# Mutating a nanobody against a metal dependent phosphohydrolase

The target is a metal dependent phosphohydrolase from Clostridiaceae.

Target sequence: MVYNKIKDFGGGDMNSLALKIAWDVHKNQKRKGSNAPYIIHPIEVAVILLENGADEDLITAGLLHDTLEDITSGRAELLKLIKANFSKRVVNIVLAVSEQEKISINRTLTRSEKINTWRVRKQESIDKLKISDLDVKMLSCADKLSNVRSMIEDYKMMKDNLWTMFNAGYDDQKWYYTEILKVFKDLNNYPMYKELEYKVNLLFR

Starting nanobody, numbered sequentially: QLQLVESGGGLVQAGGSMRLSCAASRNIANAITGWHRQAPGKQRELVAKISDDGTKYADSVKGRFTISRDNTKNTVYLQMNSLKVEDTAVYYCAAMGERYRGIYWGQGTQVTVSS

Predicted complex (target, then binder):
């Protein structure tokens, strides 16, 4: 039933292949969410994008966006498979989103910056996202909404103890998501942005 | 799927020691992993966590508990020394990836410290 609905995302064989790749990457790893399987996240992102008017390529990129980062071995082979079966636009979106999530600091940090390297990395990620195109911003917005939805569910169980799970505390997390909302301001007419804004404000009131 | 299985809990006298183990079904080297506990009628609270950025302890256990991780065995340990009755709780192993996709919890192991 869920497979048939994903198959009908306005897409033919491309969406079906993307879902199979995402499934194979996530099911072959021994991962367990006590709350949700990992495959639910890329499916949720794809559904958010569909509900916000994304075209087939962007929805396909949503299904694939975690595969290169989540695969434990064979990343180069997976990248070749994706390049062989999907448009340049799909490949470029997936790579751009992957690169923004893995910011490496290549410069000498000041003494002040060394105290909070998490915040330095997130600032550089924010700066890169500011200059990204609409495709990357839409996918990233859907991804952050999926994350915040999950954080709200975990907050119900843990309350303020949730913040002890992160290396960066409440104030840093609030800063990050506030900056993320500013980056996505041009998306303010999309339902996903409105929900993200509401839920960020609920989480960090 | 990532599964976390705790072991090593049980009954111990105050002043005693106990070691908890949390076996992960896959590599956790890049995760934030740790131990939380929940006493009857209380909220689940952090005990200790370990990541690439180091370790952190709740004030109530600092100097008595030590968290460690063996990445070759995908196992997180909590060595608990000088146990007190107020350490009595269900102890849960937890893991969270660098990208937030939710928190993975074990089923918990009971630690009971008798006077």
């Amino acid at each position: 039933m869920v497979y048939n609905k994903i198959k009908d995302f306005g897409g033919g064989d491309m969406n079906s292949l993307a879902l199979k790749i995402a499934w194979d990457v996530h099911k072959n790893q021994k991962r367990k969410g006590s709350n949700a399987p990992y495959i639910i996240h890329p499916i949720e992102v794809a559904v958010i994008l569909l509900e916000n008017g994304a075209d087939e390529d962007l929805i396909t990129a949503g299904l694939l966006h975690d595969t290169l980062e989540d695969i434990t071995s064979g990343r180069a082979e997976l990248l070749k498979l994706i390049k062989a079966n999907f448009s340049k636009r799909v490949v470029n979106i997936v790579l751009a989103v992957s690169e923004q999530e893995k910011i490496s600091i290549n410069r000498t940090l000041t003494r002040s910056e060394k105290i909070n390297t998490w915040r330095v990395r997130k600032q550089e990620s924010i700066d890169k996202l500011k200059i990204s195109d609409l495709d990357v911003k839409m996918l990233s917005c859907a991804d952050k909404l999926s994350n915040v939805r999950s954080m709200i569910e975990d907050y119900k169980m843990m309350k303020d103890n949730l913040w002890t799970m992160f290396n960066a505390g409440y104030d840093d997390q609030k800063w990050y998501y506030t900056e993320i909302l500013k980056v996505f301001k041009d998306l303010n007419n999309y339902p996903m942005y409105k929900e993200l804004e509401y839920k960020v404000n609920l989480l960090f009131r | 799927q990532l599964q976390l299985v705790e072991s090593g809990g049980g009954l111990v006298q105050a002043g005693g020691s106990m070691r908890l183990s949390c076996a992960a079904s896959r590599n956790i080297a890049n995760a934030i992993t740790g131990w939380h506990r929940q006493a009857p009628g209380k909220q689940r609270e952090l005990v200790a966590k370990i990541s690439d950025d180091g370790t952190k302890y709740a004030d109530s256990v600092k100097g008595r508990f030590t968290i460690s991780r063996d990445n070759t065995k995908n196992t997180v340990y909590l060595q608990m020394n000088s146990l007190k009755v107020e350490d009595t709780a269900v102890y849960y192993c937890a893991a969270m990836g660098e990208r937030y996709r939710g928190i993975y919890w074990g089923q918990g192991t009971q630690v009971t410290v008798s006077s």

All structures and effects here come from comparing computed predictions, not from measurements.

## N30->D and Y104->V

Binder N30 in CDR1 makes no steady contact, and Y104 in CDR3 grazes target K32 and Y38. Are N30->D and Y104->V a help, a hindrance, or neither?

A predicted help, so this candidate becomes the parent sequence, the baseline for further mutations. Neither new residue contacts the target steadily, leaving the gain unexplained.

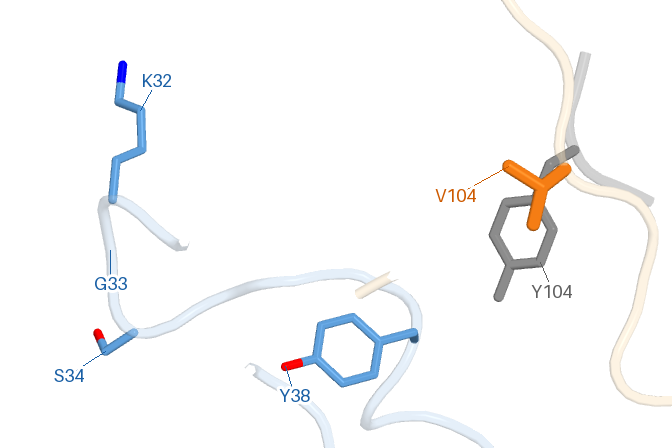
Y104->V, with the old side chain gray, the new one orange, and target K32 and Y38 blue. Here and below, any dashes link polar atoms that lie close in one sampled model; the text counts only contacts that most of the models share.

## R101->L

Binder R101 in CDR3 forms salt bridges with target D66 and D143 and hydrogen bonds with H41 and N147. Evaluate R101->L: better binder, worse, or equivalent?

Worse, by prediction. Leucine rests against target Y38 and H41, but probably cannot make up for the lost charge pairing.

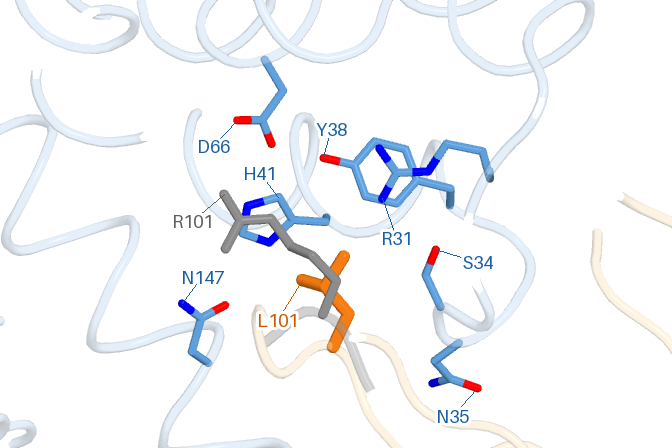
R101->L beside target Y38, H41 and D66.

## R26->K, R99->L and Y100->L

Binder R26 in CDR1 has no steady partner. In CDR3, R99 pairs with target D66 and D70, while Y100 contacts target S150, M151, D154 and F166. Do these mutations render the binder less effective?

Yes, far less in the model, which finds no reliable pose. Losing the polar CDR3 contacts is a plausible cause, though no mutation is isolated.

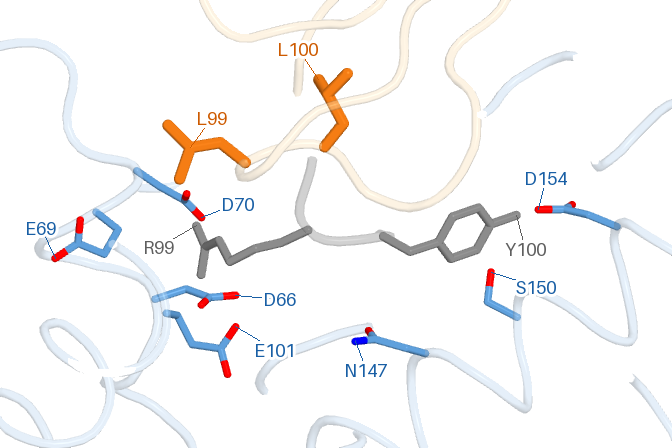
R99->L and Y100->L overlaid on the parent's pose, near target D66, D70 and D154.

## R26->S and M96->L

Binder R26 lacks steady contacts, and M96 in CDR3 lies against target M165 and F166. What is your verdict on R26->S with M96->L?

Predicted binding is about the same, and the parent sequence stays. Serine brushes target R31, while leucine keeps methionine's partners, suggesting either hydrophobic side chain serves.

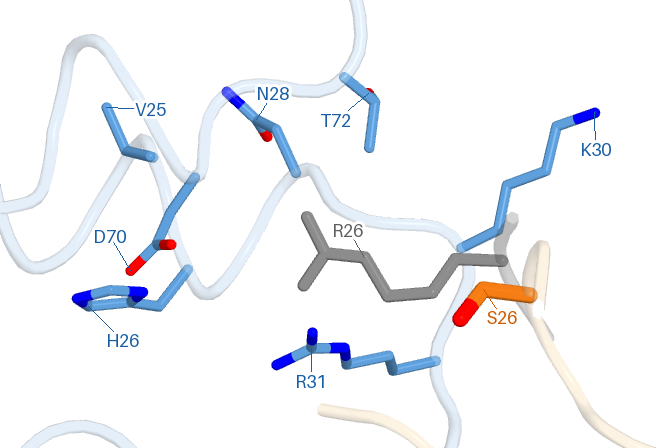
R26->S near target H26, K30 and R31.

## K49->E, D53->I and R101->K

In CDR2, binder K49 hydrogen-bonds to the target backbone at T164 and F166, and D53 grazes target N167. Binder R101 bridges target D66 and D143. Is this candidate better, worse, or equivalent?

Far worse in prediction, with no dependable placement. Glutamate cannot donate lysine's hydrogen bonds, and lysine may not replace arginine's broad charged tip, but these effects are inseparable here.

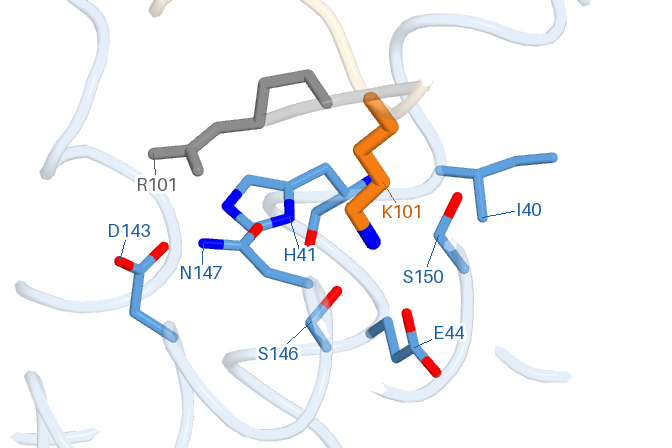
R101->K overlaid on the parent's pose, near target H41, D143 and N147.

## R26->S, R99->H and I103->F

Binder R26 has no steady partner, R99 pairs with target D66 and D70, and I103 in CDR3 touches target M165. Do these mutations weaken the binder?

Yes, predicted binding is weaker. Histidine bonds to the backbone of target E101, and phenylalanine reaches target D154, M158, L162 and M165. The lost salt bridges may outweigh that extra packing.

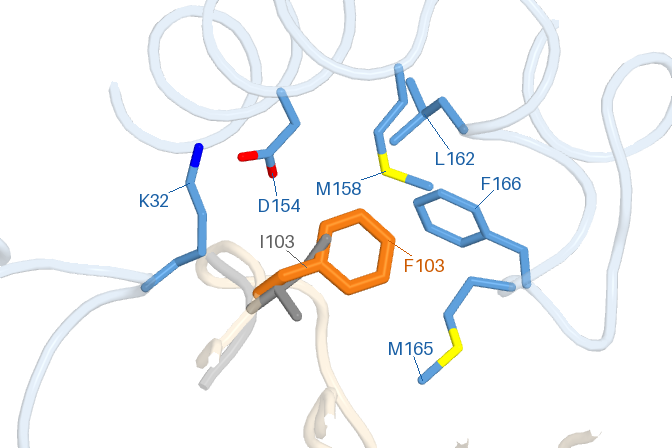
I103->F among target D154, M158, L162 and M165.

## R99->N

Besides its salt bridges, binder R99 leans on target E101. Does R99->N help, hinder, or do neither?

It is predicted to hinder. Asparagine hydrogen-bonds to target E101 and K122, the pose shifts, and binder R101 loses target H41 and N147. Neutral hydrogen bonds seem a poor substitute for charge here.

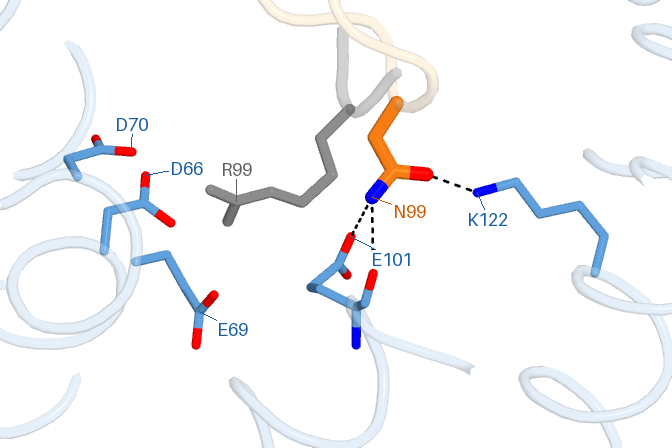
R99->N near target D66, D70, E101 and K122.

## R99->K

Binder R99 again starts paired with target D66 and D70. Evaluate R99->K: better, worse, or equivalent?

Roughly equivalent in the model, and the parent sequence keeps arginine. Lysine forms salt bridges with target D66 and E69, suggesting that positive charge is what this acidic patch needs.

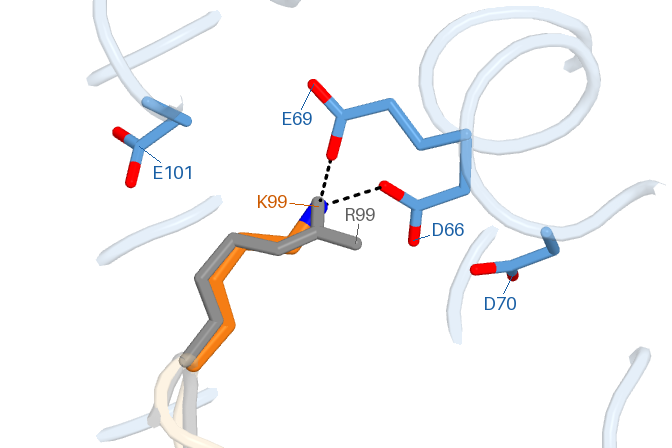
R99->K near target D66, E69 and D70.

## T33->V, E98->K and I103->T

Binder T33 in CDR1 makes no steady contact, E98 in CDR3 pairs with target R121, and I103 touches target M165. Is this candidate less effective?

No, it is predicted to be more effective and becomes the parent sequence. Binder V33 and K98 have no steady partners, while T103 keeps target M165 and hydrogen-bonds to D154. The pose shifts, bringing binder R26 to target H26 and A36 while contacts with target N167 are lost. Threonine's hydroxyl may contribute, but cannot take sole credit.

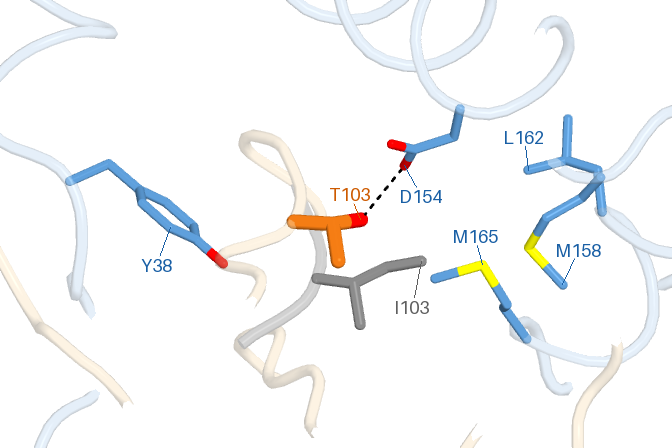
I103->T beside target D154 and M165.

## N27->R, A95->G and Y100->W

Binder N27 in CDR1 touches target K32 and G33, A95 in CDR3 lacks steady contacts, and Y100 nestles among target N147, S150, M151 and F166. Help, hindrance, or neither?

A large predicted hindrance, leaving no trustworthy pose. Tryptophan may be too bulky for tyrosine's place, although the other mutations could share the blame.

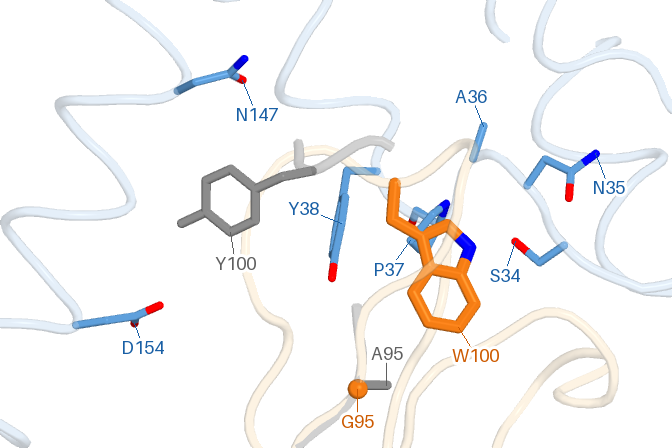
Y100->W and A95->G overlaid on the parent's pose, with target Y38, N147 and D154.

## D30->Q and Y100->F

Binder D30 grazes target N35, and the Y100 side chain hydrogen-bonds to the backbone of target M151. Do D30->Q and Y100->F give a better, worse, or equivalent binder?

A far worse one by prediction, with its placement uncertain. Phenylalanine lacks the hydroxyl for that bond, a likely cause, though D30->Q may also matter.

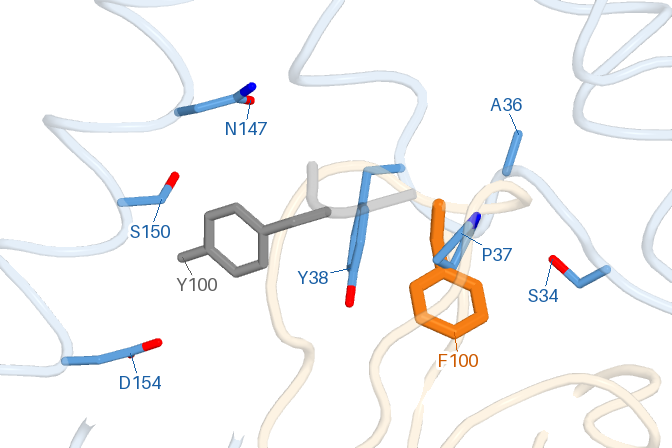
Y100->F overlaid on the parent's pose, near target N147, S150 and D154.

## V104->F

Binder V104 rests against target Y38. Does V104->F make the binder less effective?

Yes, according to the model. Phenylalanine still meets target Y38, but binder L2 and R26 lose contacts around target A36 and P37. The larger ring may disturb this neighboring patch.

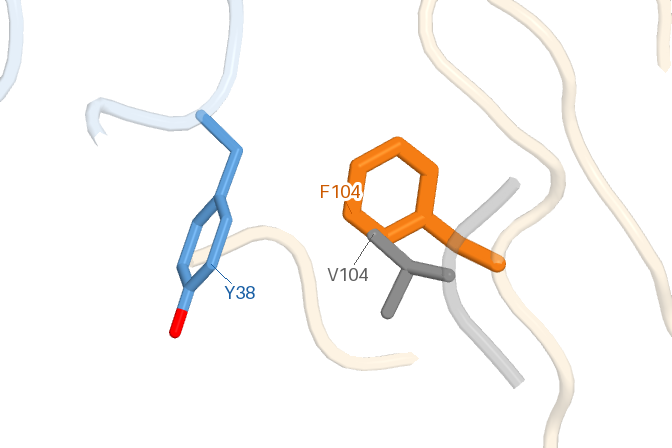
V104->F beside target Y38.

## R26->Y and A95->F

Binder R26 now hydrogen-bonds to the target backbone at H26, A36 and P37, while binder A95 has no steady partner. What is your verdict on R26->Y with A95->F?

A predicted hindrance. Tyrosine lies against target G33, S34 and P37 without those bonds, which may explain the loss. Phenylalanine makes no steady contact but could strain the binder itself.

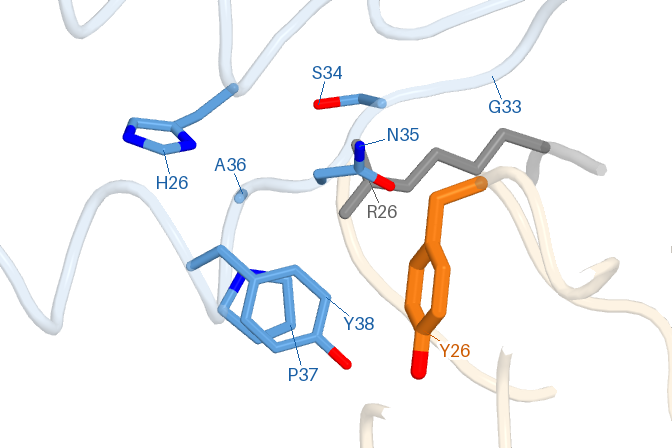
R26->Y near target G33, S34 and P37.

## N27->L, D53->S and R101->G

Binder N27 touches target K32 and G33, D53 brushes target N167, and R101 pairs with target D66, E101 and D143. Better binder, worse, or equivalent?

Far worse as modelled, without a reliable pose. Glycine removes the charged side chain and may loosen CDR3, though its share of the damage is unknown.

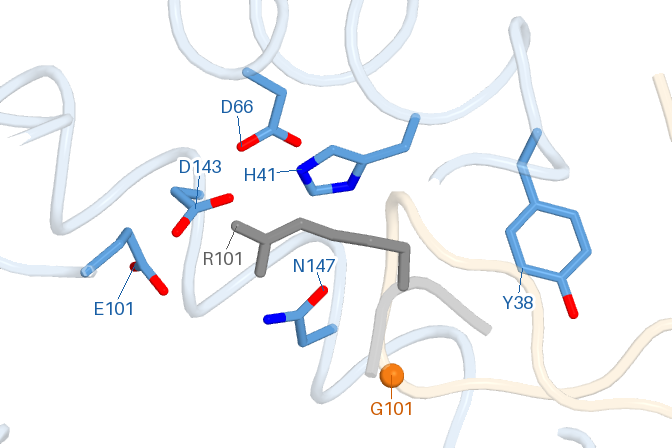
R101->G near target D66, E101 and D143.

## T103->G

Binder T103 hydrogen-bonds to target D154 and touches M165. Does T103->G render the binder less effective?

Yes, predicted binding falls sharply. Glycine bonds to target D154 through its backbone but loses M165, and the pose shifts. Threonine's side chain probably helps hold the binder's orientation.

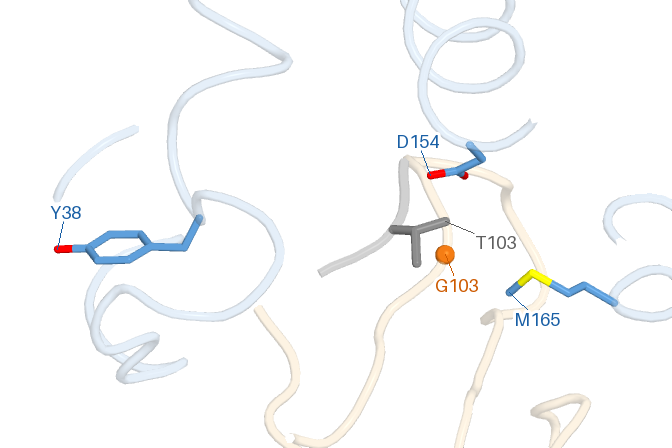
T103->G beside target D154 and M165.

## D30->N, T103->I and V104->Y

Binder D30 grazes target N35, T103 contacts target D154 and M165, and V104 meets target Y38. Does restoring their starting residues help, hinder, or do neither?

It hinders predicted binding. Asparagine has no steady partner, tyrosine touches target P37 and Y38, and isoleucine keeps both partners but hydrogen-bonds only through its backbone. The pose shifts, perhaps reflecting both the missing threonine hydroxyl and the bulk at 104.

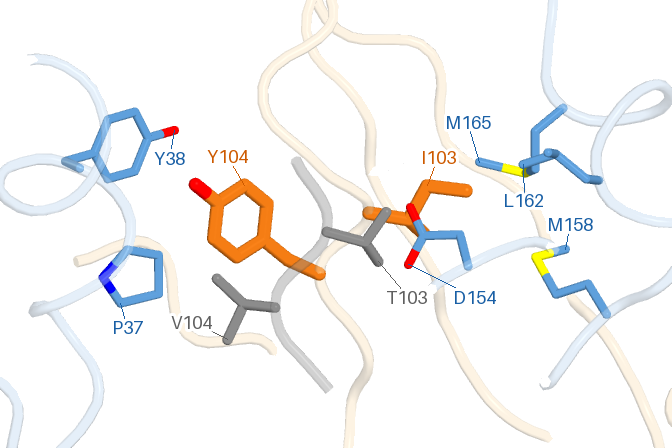
T103->I and V104->Y near target P37, Y38, D154 and M165.

## M96->D and R101->W

Binder M96 lies against target M165 and F166, and R101 pairs with target D66, E101 and D143. Evaluate this candidate: better, worse, or equivalent?

Far worse in prediction, with no convincing pose. A charge facing hydrophobic residues and a neutral ring facing acids are both plausible mismatches.

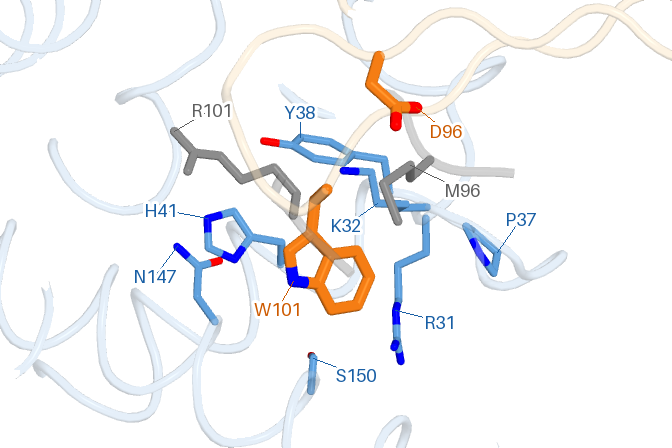
R101->W and M96->D with target Y38, H41 and N147.

## S51->E

Binder S51 in CDR2 has no steady contact in the parent sequence. Does S51->E make the binder less effective?

No, it is predicted to be more effective, and the mutation is kept. Glutamate lies against target R111 and forms a salt bridge with it, probably by supplying reach and charge that serine lacks.

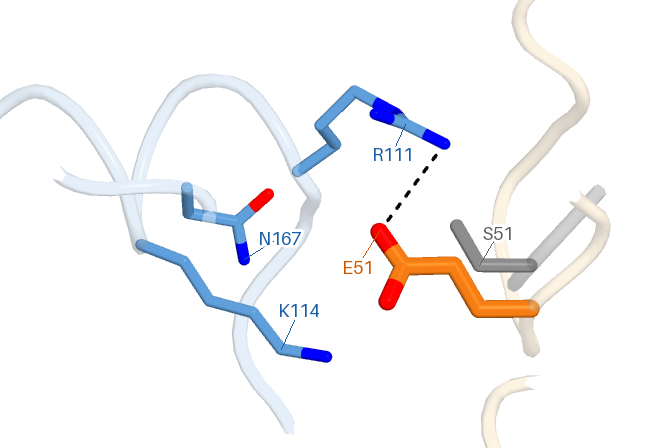
S51->E near target R111, K114 and N167.

## The resulting design

The best design carries N30->D, T33->V, S51->E, E98->K, I103->T and Y104->V. It has a confidently modelled interface and is predicted to bind far better than the start.

Final sequence: QLQLVESGGGLVQAGGSMRLSCAASRNIADAIVGWHRQAPGKQRELVAKIEDDGTKYADSVKGRFTISRDNTKNTVYLQMNSLKVEDTAVYYCAAMGKRYRGTVWGQGTQVTVSS

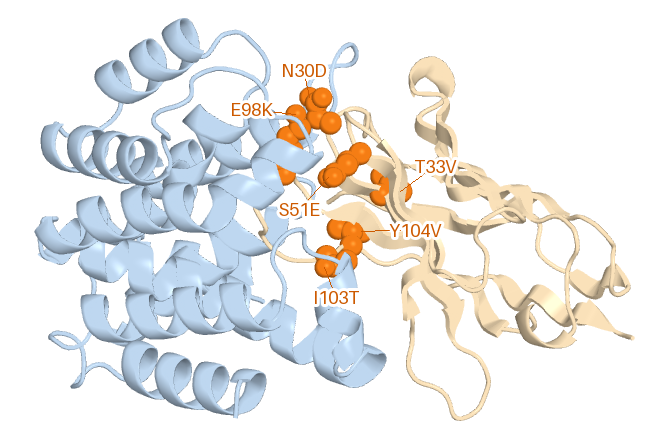
The whole complex, with the target pale blue, the binder pale orange and the mutated side chains as orange spheres.

## What this target wants

The predictions favor an interface carried by CDR3. Binder position 99 needs a positive charge, arginine or lysine, for the acids around target D66, and position 101 favors arginine facing target D66 and D143. Between them, tyrosine at 100 both packs and hydrogen-bonds at target M151, although it is never replaced alone.

Around this core, the predictions favor methionine or leucine at binder 96 against target M165 and F166, threonine at 103 for target D154, compact valine at 104 beside target Y38, and glutamate at 51 for target R111. They argue against neutral residues at binder 99 or 101, replacing Y100, glycine at 103, and aromatic bulk at 104.